# Side-chain substitutions in a minibinder against a Lachnospiraceae DNA methylase

The largely helical site on this Lachnospiraceae DNA methylase mixes aromatic and aliphatic side chains with charged ones. A binder must therefore shield nonpolar surface from water without burying polar groups that lack a partner. All structures and binding outcomes described here are computed, and none is measured.

Target sequence, possibly a single domain: MRKYKLISALAEETAKEVVRNEESWRRYLNTASRLYKYPFKEQLLIYAQRPDATACASIEIWNEKMHCWVNKGAKGIALIDEDSFSGLKYVFDISDVHKARKIGQFPNLWEMREEHMEAVISRLEKTYGDTDREAGFVGRIREIAGRIAEDCYKELTVLRTISQSITRCRLQP

Starting 63-residue minibinder: SKEEARDKALEEFLPFLKKALKEGKISKEQFENLFVLFVLMLNGGIEAAEEYMNSPLFKKVFS

This is the structural model for those sequences.
């Protein structure tokens, strides 16, 4: 339980750090682009514990499917697993394993991704409205981001108005 | 599936980014650029994401 709390806090603290500045963003994205298969929370935890990671898997997968053995002394990367007893699971980066002498293999990590971009944009459009197809993928994503930010600004305006009203009432007894 | 994992990753990321914006830790321009980068990264567009990060506009916003 103590380690679970530390790992949970690490995920939250890492998320805050990633958005602070360009250097943090560059480090995170360099790791996360190689880990696109993982949920965001797991990407954060792998990044925080092993920023040079390129491919991670459980020891069972390394042994049974990849015929690789975890190197002596390698430290596992802790991830959250709410279904396990400890609330944690462990993965090992490809740099921490070695092949069985004749049958071990490493996974191919490269996949072409651009054909999926329209599906992602279309899904976002269902929530945030149509985009200009002539703006290209980056431009369309930016239009959606602008709408999301505008919604957040509207929320802030309401909260500021309420706060100012409360302050005024307290000062006018 | 890969699509489900990407959708979940976006659903988990977006609240953190919105919170940073609402708390004033990042500007609206920073929010927009970070969102673009995250969407590009989720779809395996590593070259596009690196190219975007290295653009003069992105560097200016985060300087």
């Amino acid at each position: 339980m103590r380690k679970y709390k530390l790992i949970s806090a690490l995920a939250e603290e890492t998320a805050k750090e990633v958005v602070r500045n360009e250097e943090s963003w560059r480090r995170y994205l360099n790791t996360a682009s190689r880990l696109y298969k993982y949920p965001f929370k797991e990407q954060l935890l792998i990044y925080a514990q092993r920023p040079d990671a390129t491919a991670c898997a459980s020891i069972e997968i390394w042994n049974e499917k990849m015929h690789c053995w975890v190197n002596k002394g390698a430290k596992g990367i802790a991830l959250i697993d709410e279904d396990s007893f400890s609330g944690l699971k462990y993965v090992f980066d490809i740099s921490d394993v070695h092949k069985a002498r004749k049958i071990g293999q490493f996974p191919n990590l490269w996949e072409m991704r651009e054909e999926h971009m329209e599906a992602v944009i279309s899904r976002l459009e269902k929530t945030y409205g149509d985009t200009d197809r002539e703006a290209g993928f980056v431009g369309r994503i930016r239009e959606i981001a602008g709408r999301i930010a505008e919604d957040c600004y509207k929320e802030l305006t309401v909260l500021r108005t309420i706060s100012q009203s409360i302050t005024r009432c307290r000062l006018q007894p | 599936s890969k699509e489900e994992a990407r959708d979940k990753a976006l659903e988990e990321f977006l609240p953190f980014l919105k919170k940073a914006l609402k708390e004033g830790k990042i500007s609206k321009e920073q929010f927009e650029n970070l969102f673009v980068l995250f969407v590009l990264m989720l779809n395996g567009g590593i070259e596009a994401a690196e190219e975007y990060m290295n653009s003069p506009l992105f560097k200016k916003v985060f300087s």

Each candidate is built from and compared with the parent, the best design so far. The first parent is the starting design, which has no reliably predicted binding pose.

## Isoleucine in place of Leu34, threonine in place of Phe35

With these substitutions in helix 2, predicted binding falls. Neither design can be placed reliably, so contacts offer no explanation, although both new residues are β-branched and generally suit helices less well.

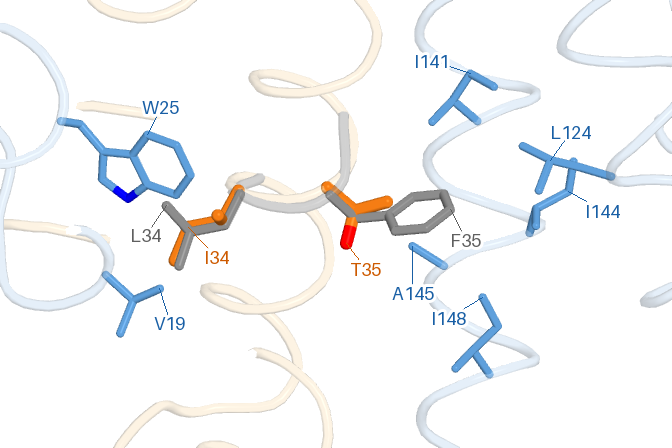
Ile34 and Thr35 (orange) replace leucine and phenylalanine (gray), shown with target residues (blue) including Trp25, Ile141 and Ile148. Dashes in these pictures mark polar contacts in a single prediction; the text goes by what most predictions agree on, which may be fewer bonds.

## Isoleucine in place of Lys18, leucine in place of Lys28

This candidate is predicted to bind more loosely than the parent. Exchanging positive charges on helices 1 and 2 for hydrocarbon leaves the pose unresolved and the cause unclear.

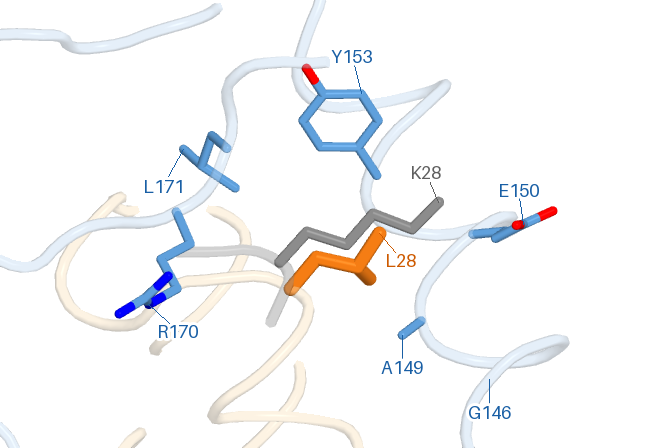
Leucine in place of Lys28, with target Ala149, Glu150 and Tyr153.

## Phenylalanine in place of Arg6, glutamine in place of Lys25

This variant is expected to bind more avidly, and it becomes the parent. A defined pose emerges, with Phe6 of helix 1 resting against target Val120 and Leu124, while the loop residue Gln25 finds no lasting partner. An aromatic ring plausibly suits that aliphatic patch better than charged arginine, though neither substitution is tested alone.

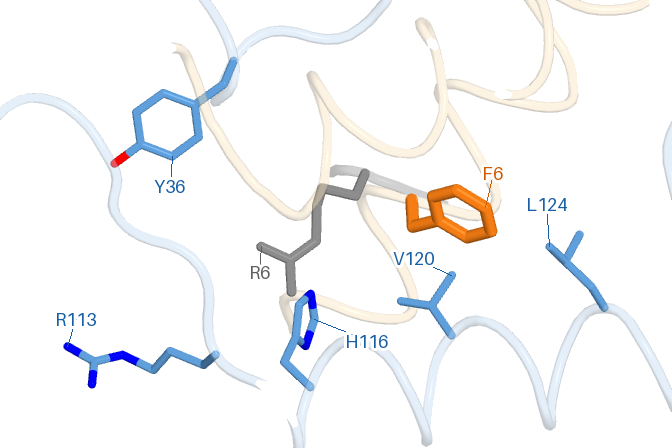
Phenylalanine in place of Arg6, with target His116, Val120 and Leu124.

## Lysine in place of Gln25, isoleucine in place of Lys28

The predicted outcome is a loss of affinity, and the pose becomes uncertain. Gln25 has no steady contact to lose, but Lys28 lies against target Ala149 and Tyr153 and forms a salt bridge with Glu150. Isoleucine cannot supply that charge, which may contribute.

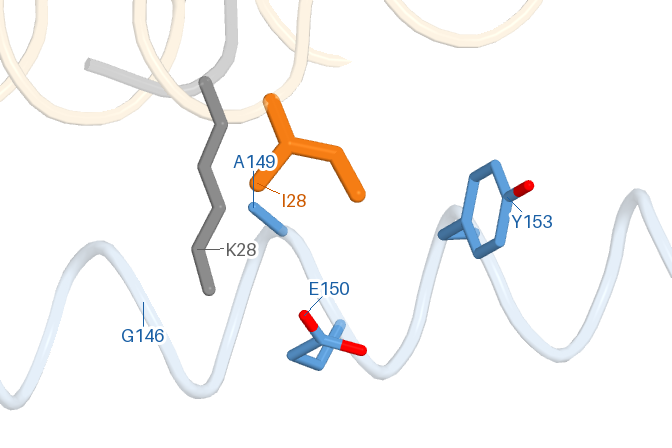
Isoleucine in place of Lys28, with target Ala149, Glu150 and Tyr153.

## Glutamine in place of Glu3, histidine in place of Leu40

Taken together, these substitutions appear to disfavor modelled binding. In the parent, Glu3 of helix 1 meets target Arg123, and Leu40 of helix 2 grazes target Met117 and Val138. Removing an acid near arginine and adding polarity near hydrocarbon could both be costly, but no clear pose remains to examine.

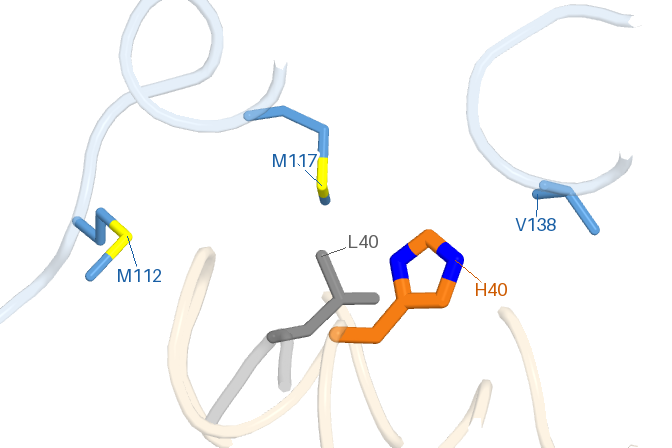
Histidine in place of Leu40, with target Met112, Met117 and Val138.

## Threonine in place of Phe16, valine in place of Leu34

If this pair is introduced, binding is expected to stay about the same, and the parent is retained. The smaller residues give up contacts with target Ala15 and Trp25, respectively. The pose shifts, also separating Phe38 from target Phe40 and Met53 from target Leu29. These losses leave the level outcome unexplained.

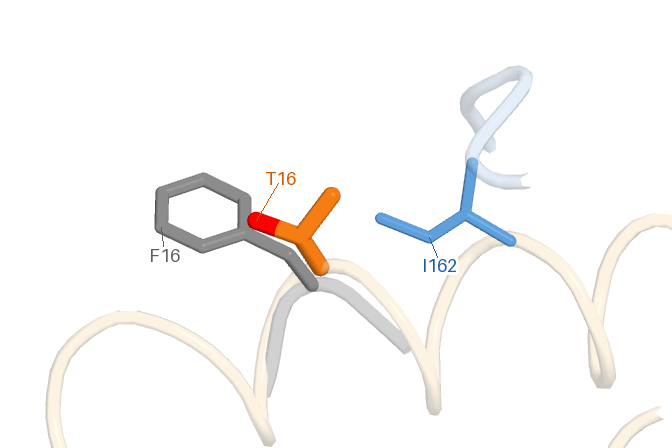
Threonine in place of Phe16, with target Ile162 and the old binder superimposed on the new pose.

## Glycine in place of Phe16, tryptophan in place of Glu32

With these substitutions, predicted binding falls sharply and the placement becomes unreliable. Glu32 of helix 2 ordinarily forms a salt bridge with target Arg142 and sits against Ala145 and Gly146. A bulky, neutral indole may fit poorly there, while glycine may loosen helix 1.

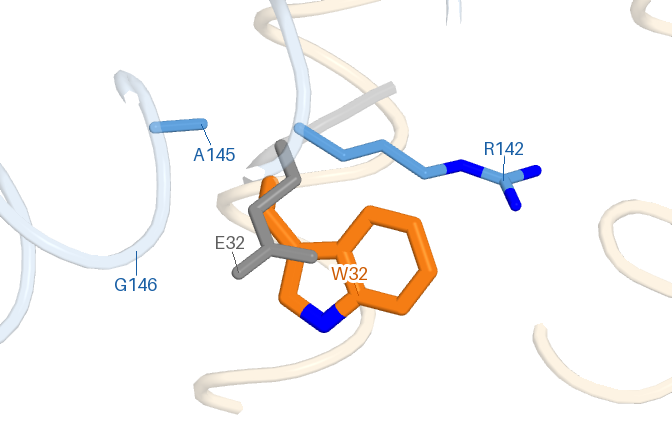
Tryptophan in place of Glu32, with target Arg142, Ala145 and Gly146.

## Lysine in place of Val36, tyrosine in place of Phe38

The resulting binder is predicted to be looser than the parent and has no settled pose. Val36 contacts target Ile141 and Arg142, where lysine could meet charge repulsion. Phe38 contacts target Phe40, where an added hydroxyl could be costly to bury.

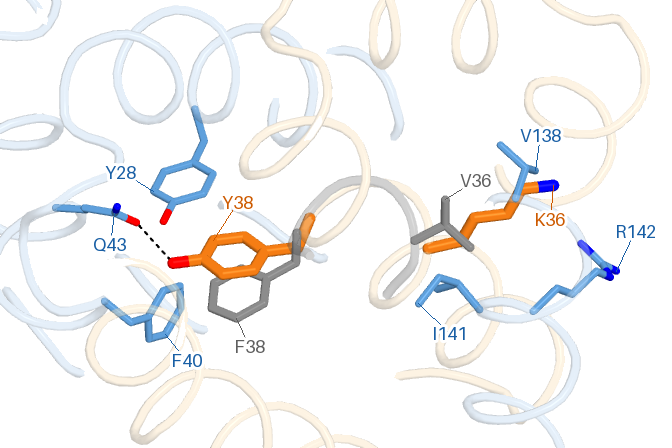
Lys36 and Tyr38 replace valine and phenylalanine, with target Phe40, Ile141 and Arg142.

## Glutamate in place of Leu10, arginine in place of Glu32

This variant is expected to bind less avidly than the parent, and its orientation is uncertain. Leu10 of helix 1 only brushes target Leu124. Reversing the charge at position 32 may turn attraction to target Arg142 into repulsion.

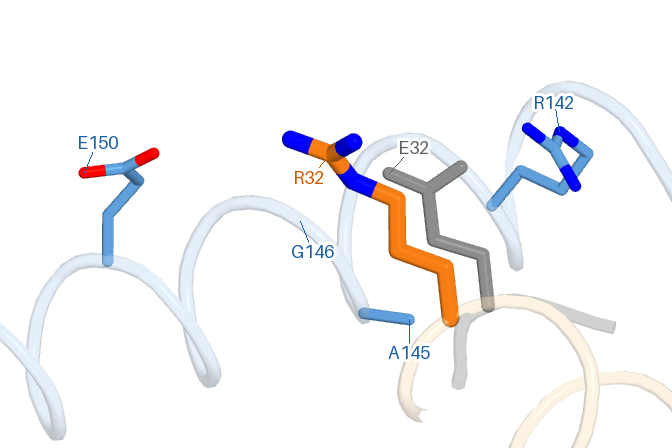
Arginine in place of Glu32, with target Arg142, Ala145 and Glu150.

## Lysine in place of Glu3, glutamine in place of Phe35

A large loss of affinity is predicted, with no dependable pose. The parent's Phe35 covers target Ile141, Ile144, Ala145 and Ile148, a nonpolar patch probably ill suited to an amide. Lys3 may also repel target Arg123.

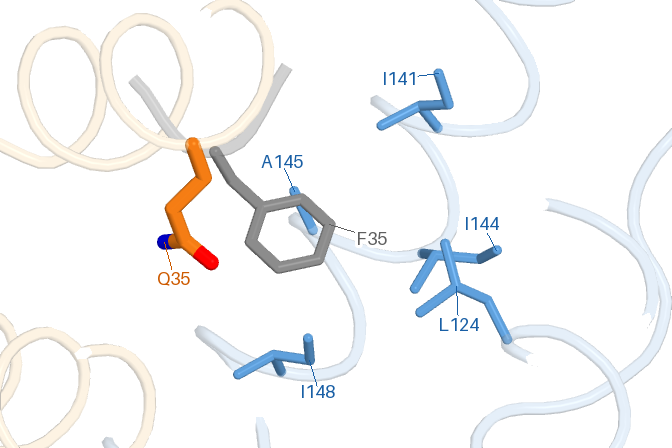
Glutamine in place of Phe35, superimposed on the earlier pose, with target Ile141, Ile144 and Ile148.

## Tryptophan in place of both Asn33 and Phe35

As a pair, these appear to disfavor computed binding strongly, leaving the pose undefined. The Asn33 amide that hydrogen-bonds to target Arg142 is removed, and tryptophan may be too large for the patch that holds Phe35.

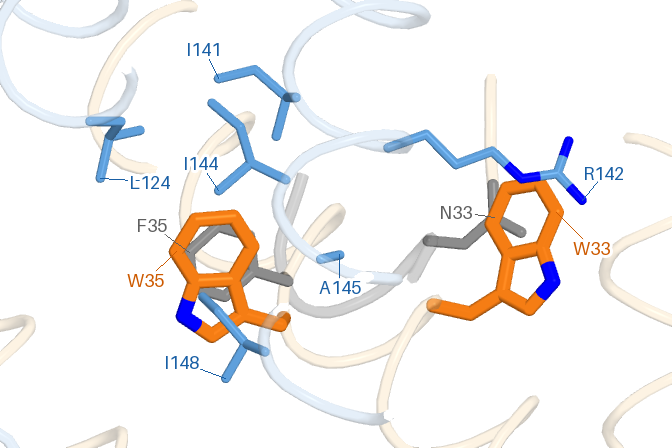
Tryptophans in place of Asn33 and Phe35, with target Ile141, Arg142 and Ile148.

## Aspartate in place of Glu32, alanine in place of Tyr52

If both are introduced, binding is expected to weaken, and no convincing pose survives. Aspartate keeps the charge but may not reach target Arg142. Alanine removes the helix 3 tyrosine that hydrogen-bonds to the same arginine and leans on target Val138.

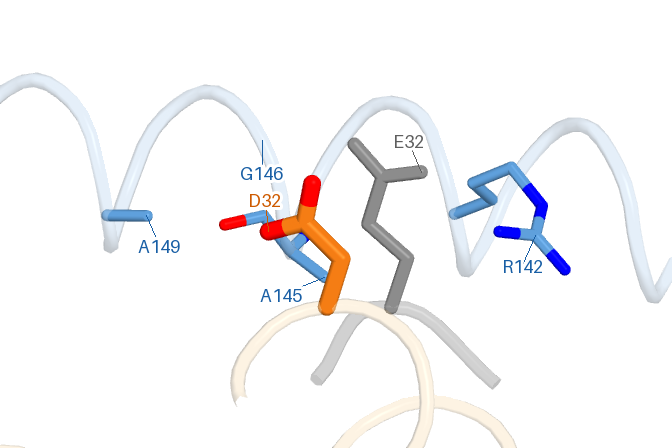
Aspartate in place of Glu32, with target Arg142, Ala145 and Gly146.

## Isoleucine in place of Ala9, serine in place of Leu37

With this pair, predicted binding rises greatly, and both are carried forward. Position 9 of helix 1 remains peripheral, skimming target Tyr36, Tyr38 and Phe40 instead of Pro39 and Phe40. Position 37 of helix 2 trades packing against target Leu29 for a hydrogen bond to Trp25.

Elsewhere, Lys18 reaches target Ile148, Ile26 meets target Val19, and Gln25 hydrogen-bonds to the backbone of target Lys16, although Phe35 leaves target Ile144. The small serine may let the binder seat more favorably, but its contribution is not isolated.

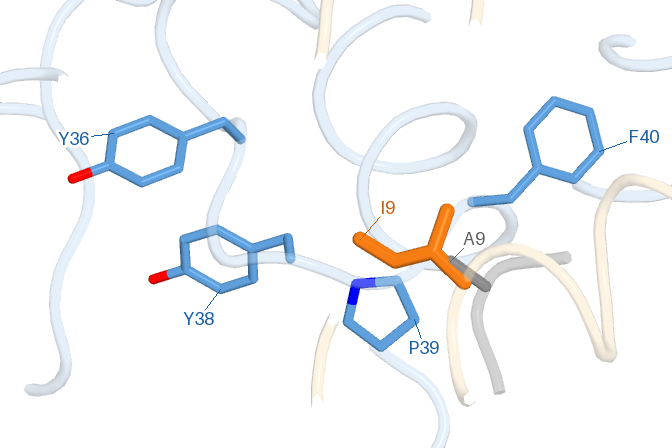
Isoleucine in place of Ala9, with target Tyr36, Tyr38, Pro39 and Phe40.

## Leucine in place of Ile46, lysine in place of Leu57

This candidate is predicted to bind more tightly and becomes the parent. Leu46 of helix 3 keeps the contacts with target Leu29 and Asn30. In helix 4, packing against target Arg142 gives way to a nearby like charge, so local contacts do not explain the gain. New packing of Lys2 against target Glu114 and Asn43 against target Phe137 may contribute.

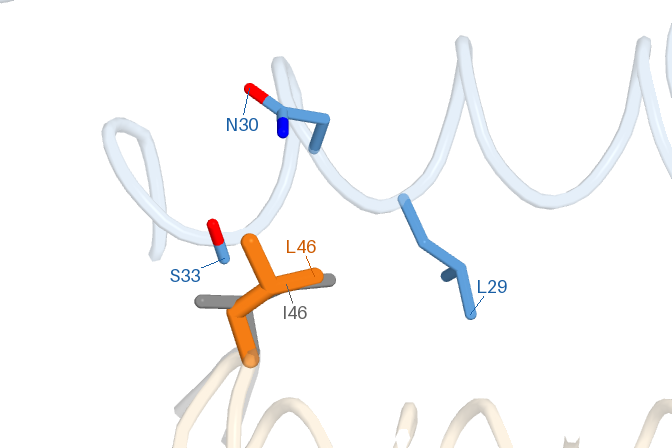
Leucine in place of Ile46, with target Leu29, Asn30 and Ser33.

## Isoleucine in place of Leu34, leucine in place of Met41

This variant is expected to bind far less avidly. Both helix 2 positions keep their target neighbors: Val19 and Trp25 for residue 34, and Leu29, Ala32 and Ser33 for residue 41. Gln25 gains packing against target Lys16, but Lys2 loses target Glu114 and Phe38 loses target Tyr28. Altered branching may disturb the fit, though the contacts hardly explain so large an effect.

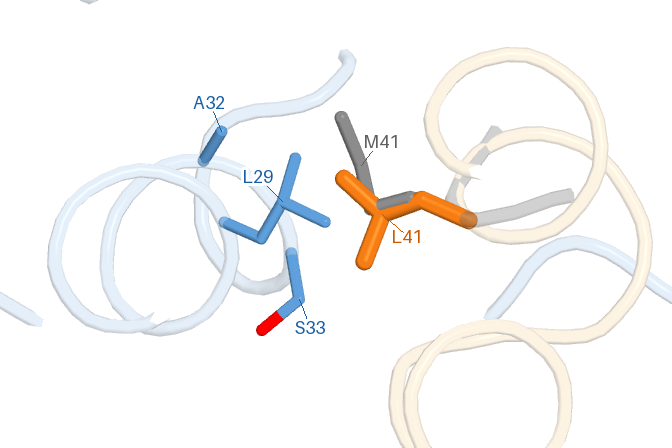
Leucine in place of Met41, with target Leu29, Ala32 and Ser33.

## Aspartate in place of Glu12, glutamate in place of Gln25

The prediction is a loss of affinity. Hydrogen bonds to the target backbone at Lys41 and Lys16 disappear; instead, Asp12 touches target Phe40 and Glu25 pairs with target Arg20. These contacts apparently do not compensate, and Asp7 and Phe62 also lose packing against target Arg123 and Asn21, respectively.

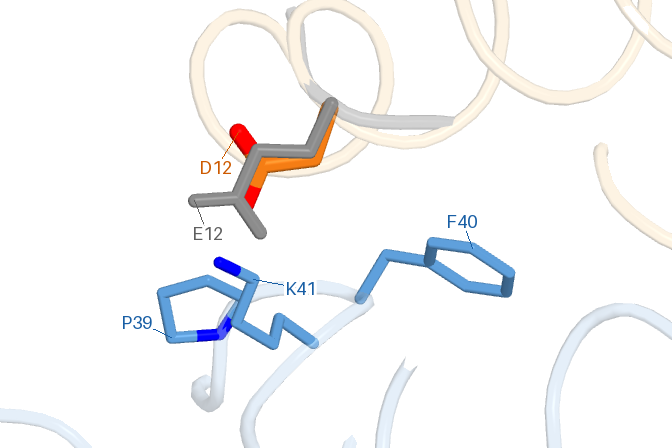
Aspartate in place of Glu12, with target Pro39, Phe40 and Lys41.

## Glutamate in place of Asp7, isoleucine in place of Phe38

Taken together, these appear to disfavor predicted binding. Glu7 retains the salt bridge to target Arg123 but not the packing. Ile38 keeps target Trp25 while exchanging Tyr28 and Phe40 for Leu29, suggesting that a ring spans this aromatic cluster better. Lys2 and Gln25 lose contacts too.

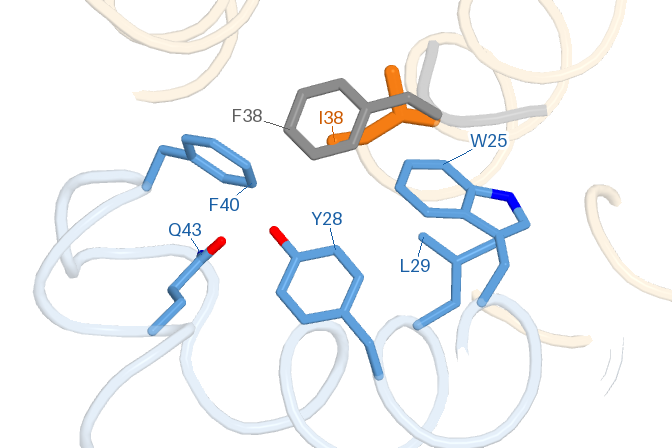
Isoleucine in place of Phe38, with target Trp25, Tyr28, Leu29 and Phe40.

## Leucine in place of both Phe13 and Ser37

If these leucines are introduced, binding is expected to weaken. Leu13 still meets target Trp25 and Phe40, while Leu37 replaces the hydrogen bond to Trp25 with packing. Leu17 and Leu34 gain contacts with that tryptophan, but Lys2 changes partners and Gln25 loses its bond to the target backbone. The result is consistent with a preference for serine, without isolating it.

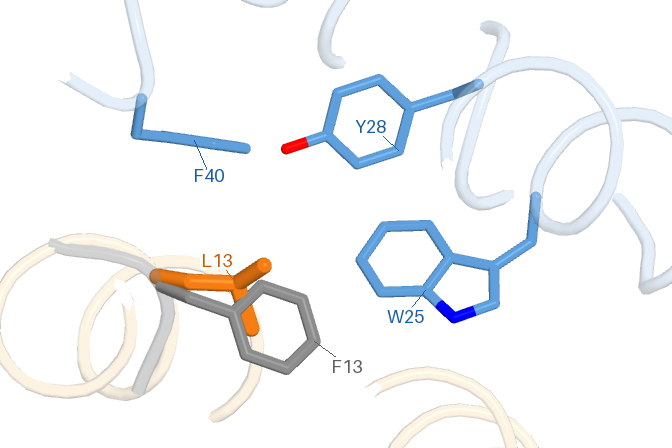
Leucine in place of Phe13, with target Trp25, Tyr28 and Phe40.

## Methionine in place of Glu32, serine in place of Ala49

With these substitutions, computed binding falls. Position 49 of helix 3 only grazes target Leu29 either way. Met32 keeps glutamate's neighbors but forfeits the salt bridge to target Arg142, and a new bridge from binder Glu29 seems insufficient. Lys2, Asp7 and Val39 of the binder also lose packing.

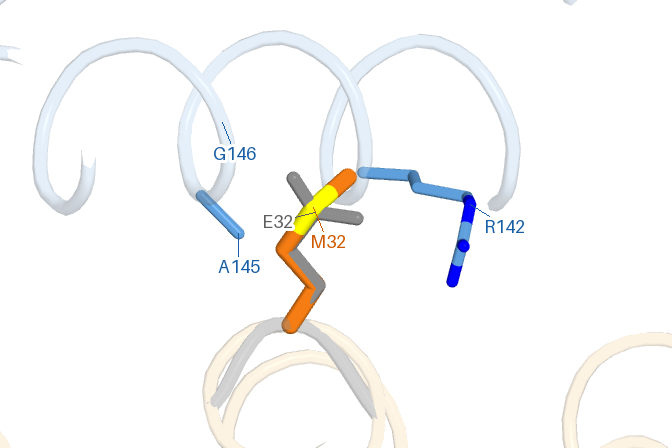
Methionine in place of Glu32, with target Arg142, Ala145 and Gly146.

## The final design and what the predictions favor

The best design carries Phe6, Ile9, Gln25, Ser37, Leu46 and Lys57. It has a confidently modelled interface and is predicted to bind far better than the start.

Final sequence: SKEEAFDKILEEFLPFLKKALKEGQISKEQFENLFVSFVLMLNGGLEAAEEYMNSPKFKKVFS

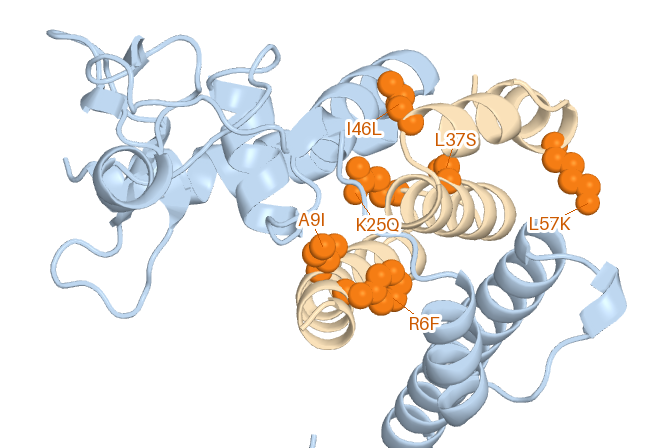
The final complex, with the target pale blue, the binder pale orange and side chains that differ from the start as orange spheres.

The predictions favor a nonpolar core, with Phe6 against target Val120, Phe35 against target Leu124, Ile141, Ala145 and Ile148, and Phe13 and Phe38 against target Trp25 and Phe40. Leu34 and Met41 extend this surface, and the small, polar Ser37 offers target Trp25 a hydrogen bond.

Around that core, they favor matched polar partners: Glu32, Asn33 and Tyr52 for target Arg142, Lys28 for target Glu150, Asp7 for target Arg123, and Glu12 and Gln25 for the target backbone.

Because the substitutions come in pairs, individual preferences remain inferences. On that footing, the predictions argue against shortening, neutralizing or reversing the acid at binder position 32, placing polar or larger residues at 35, replacing phenylalanine at 38, and assuming that conservative exchanges at 34 and 41 are harmless.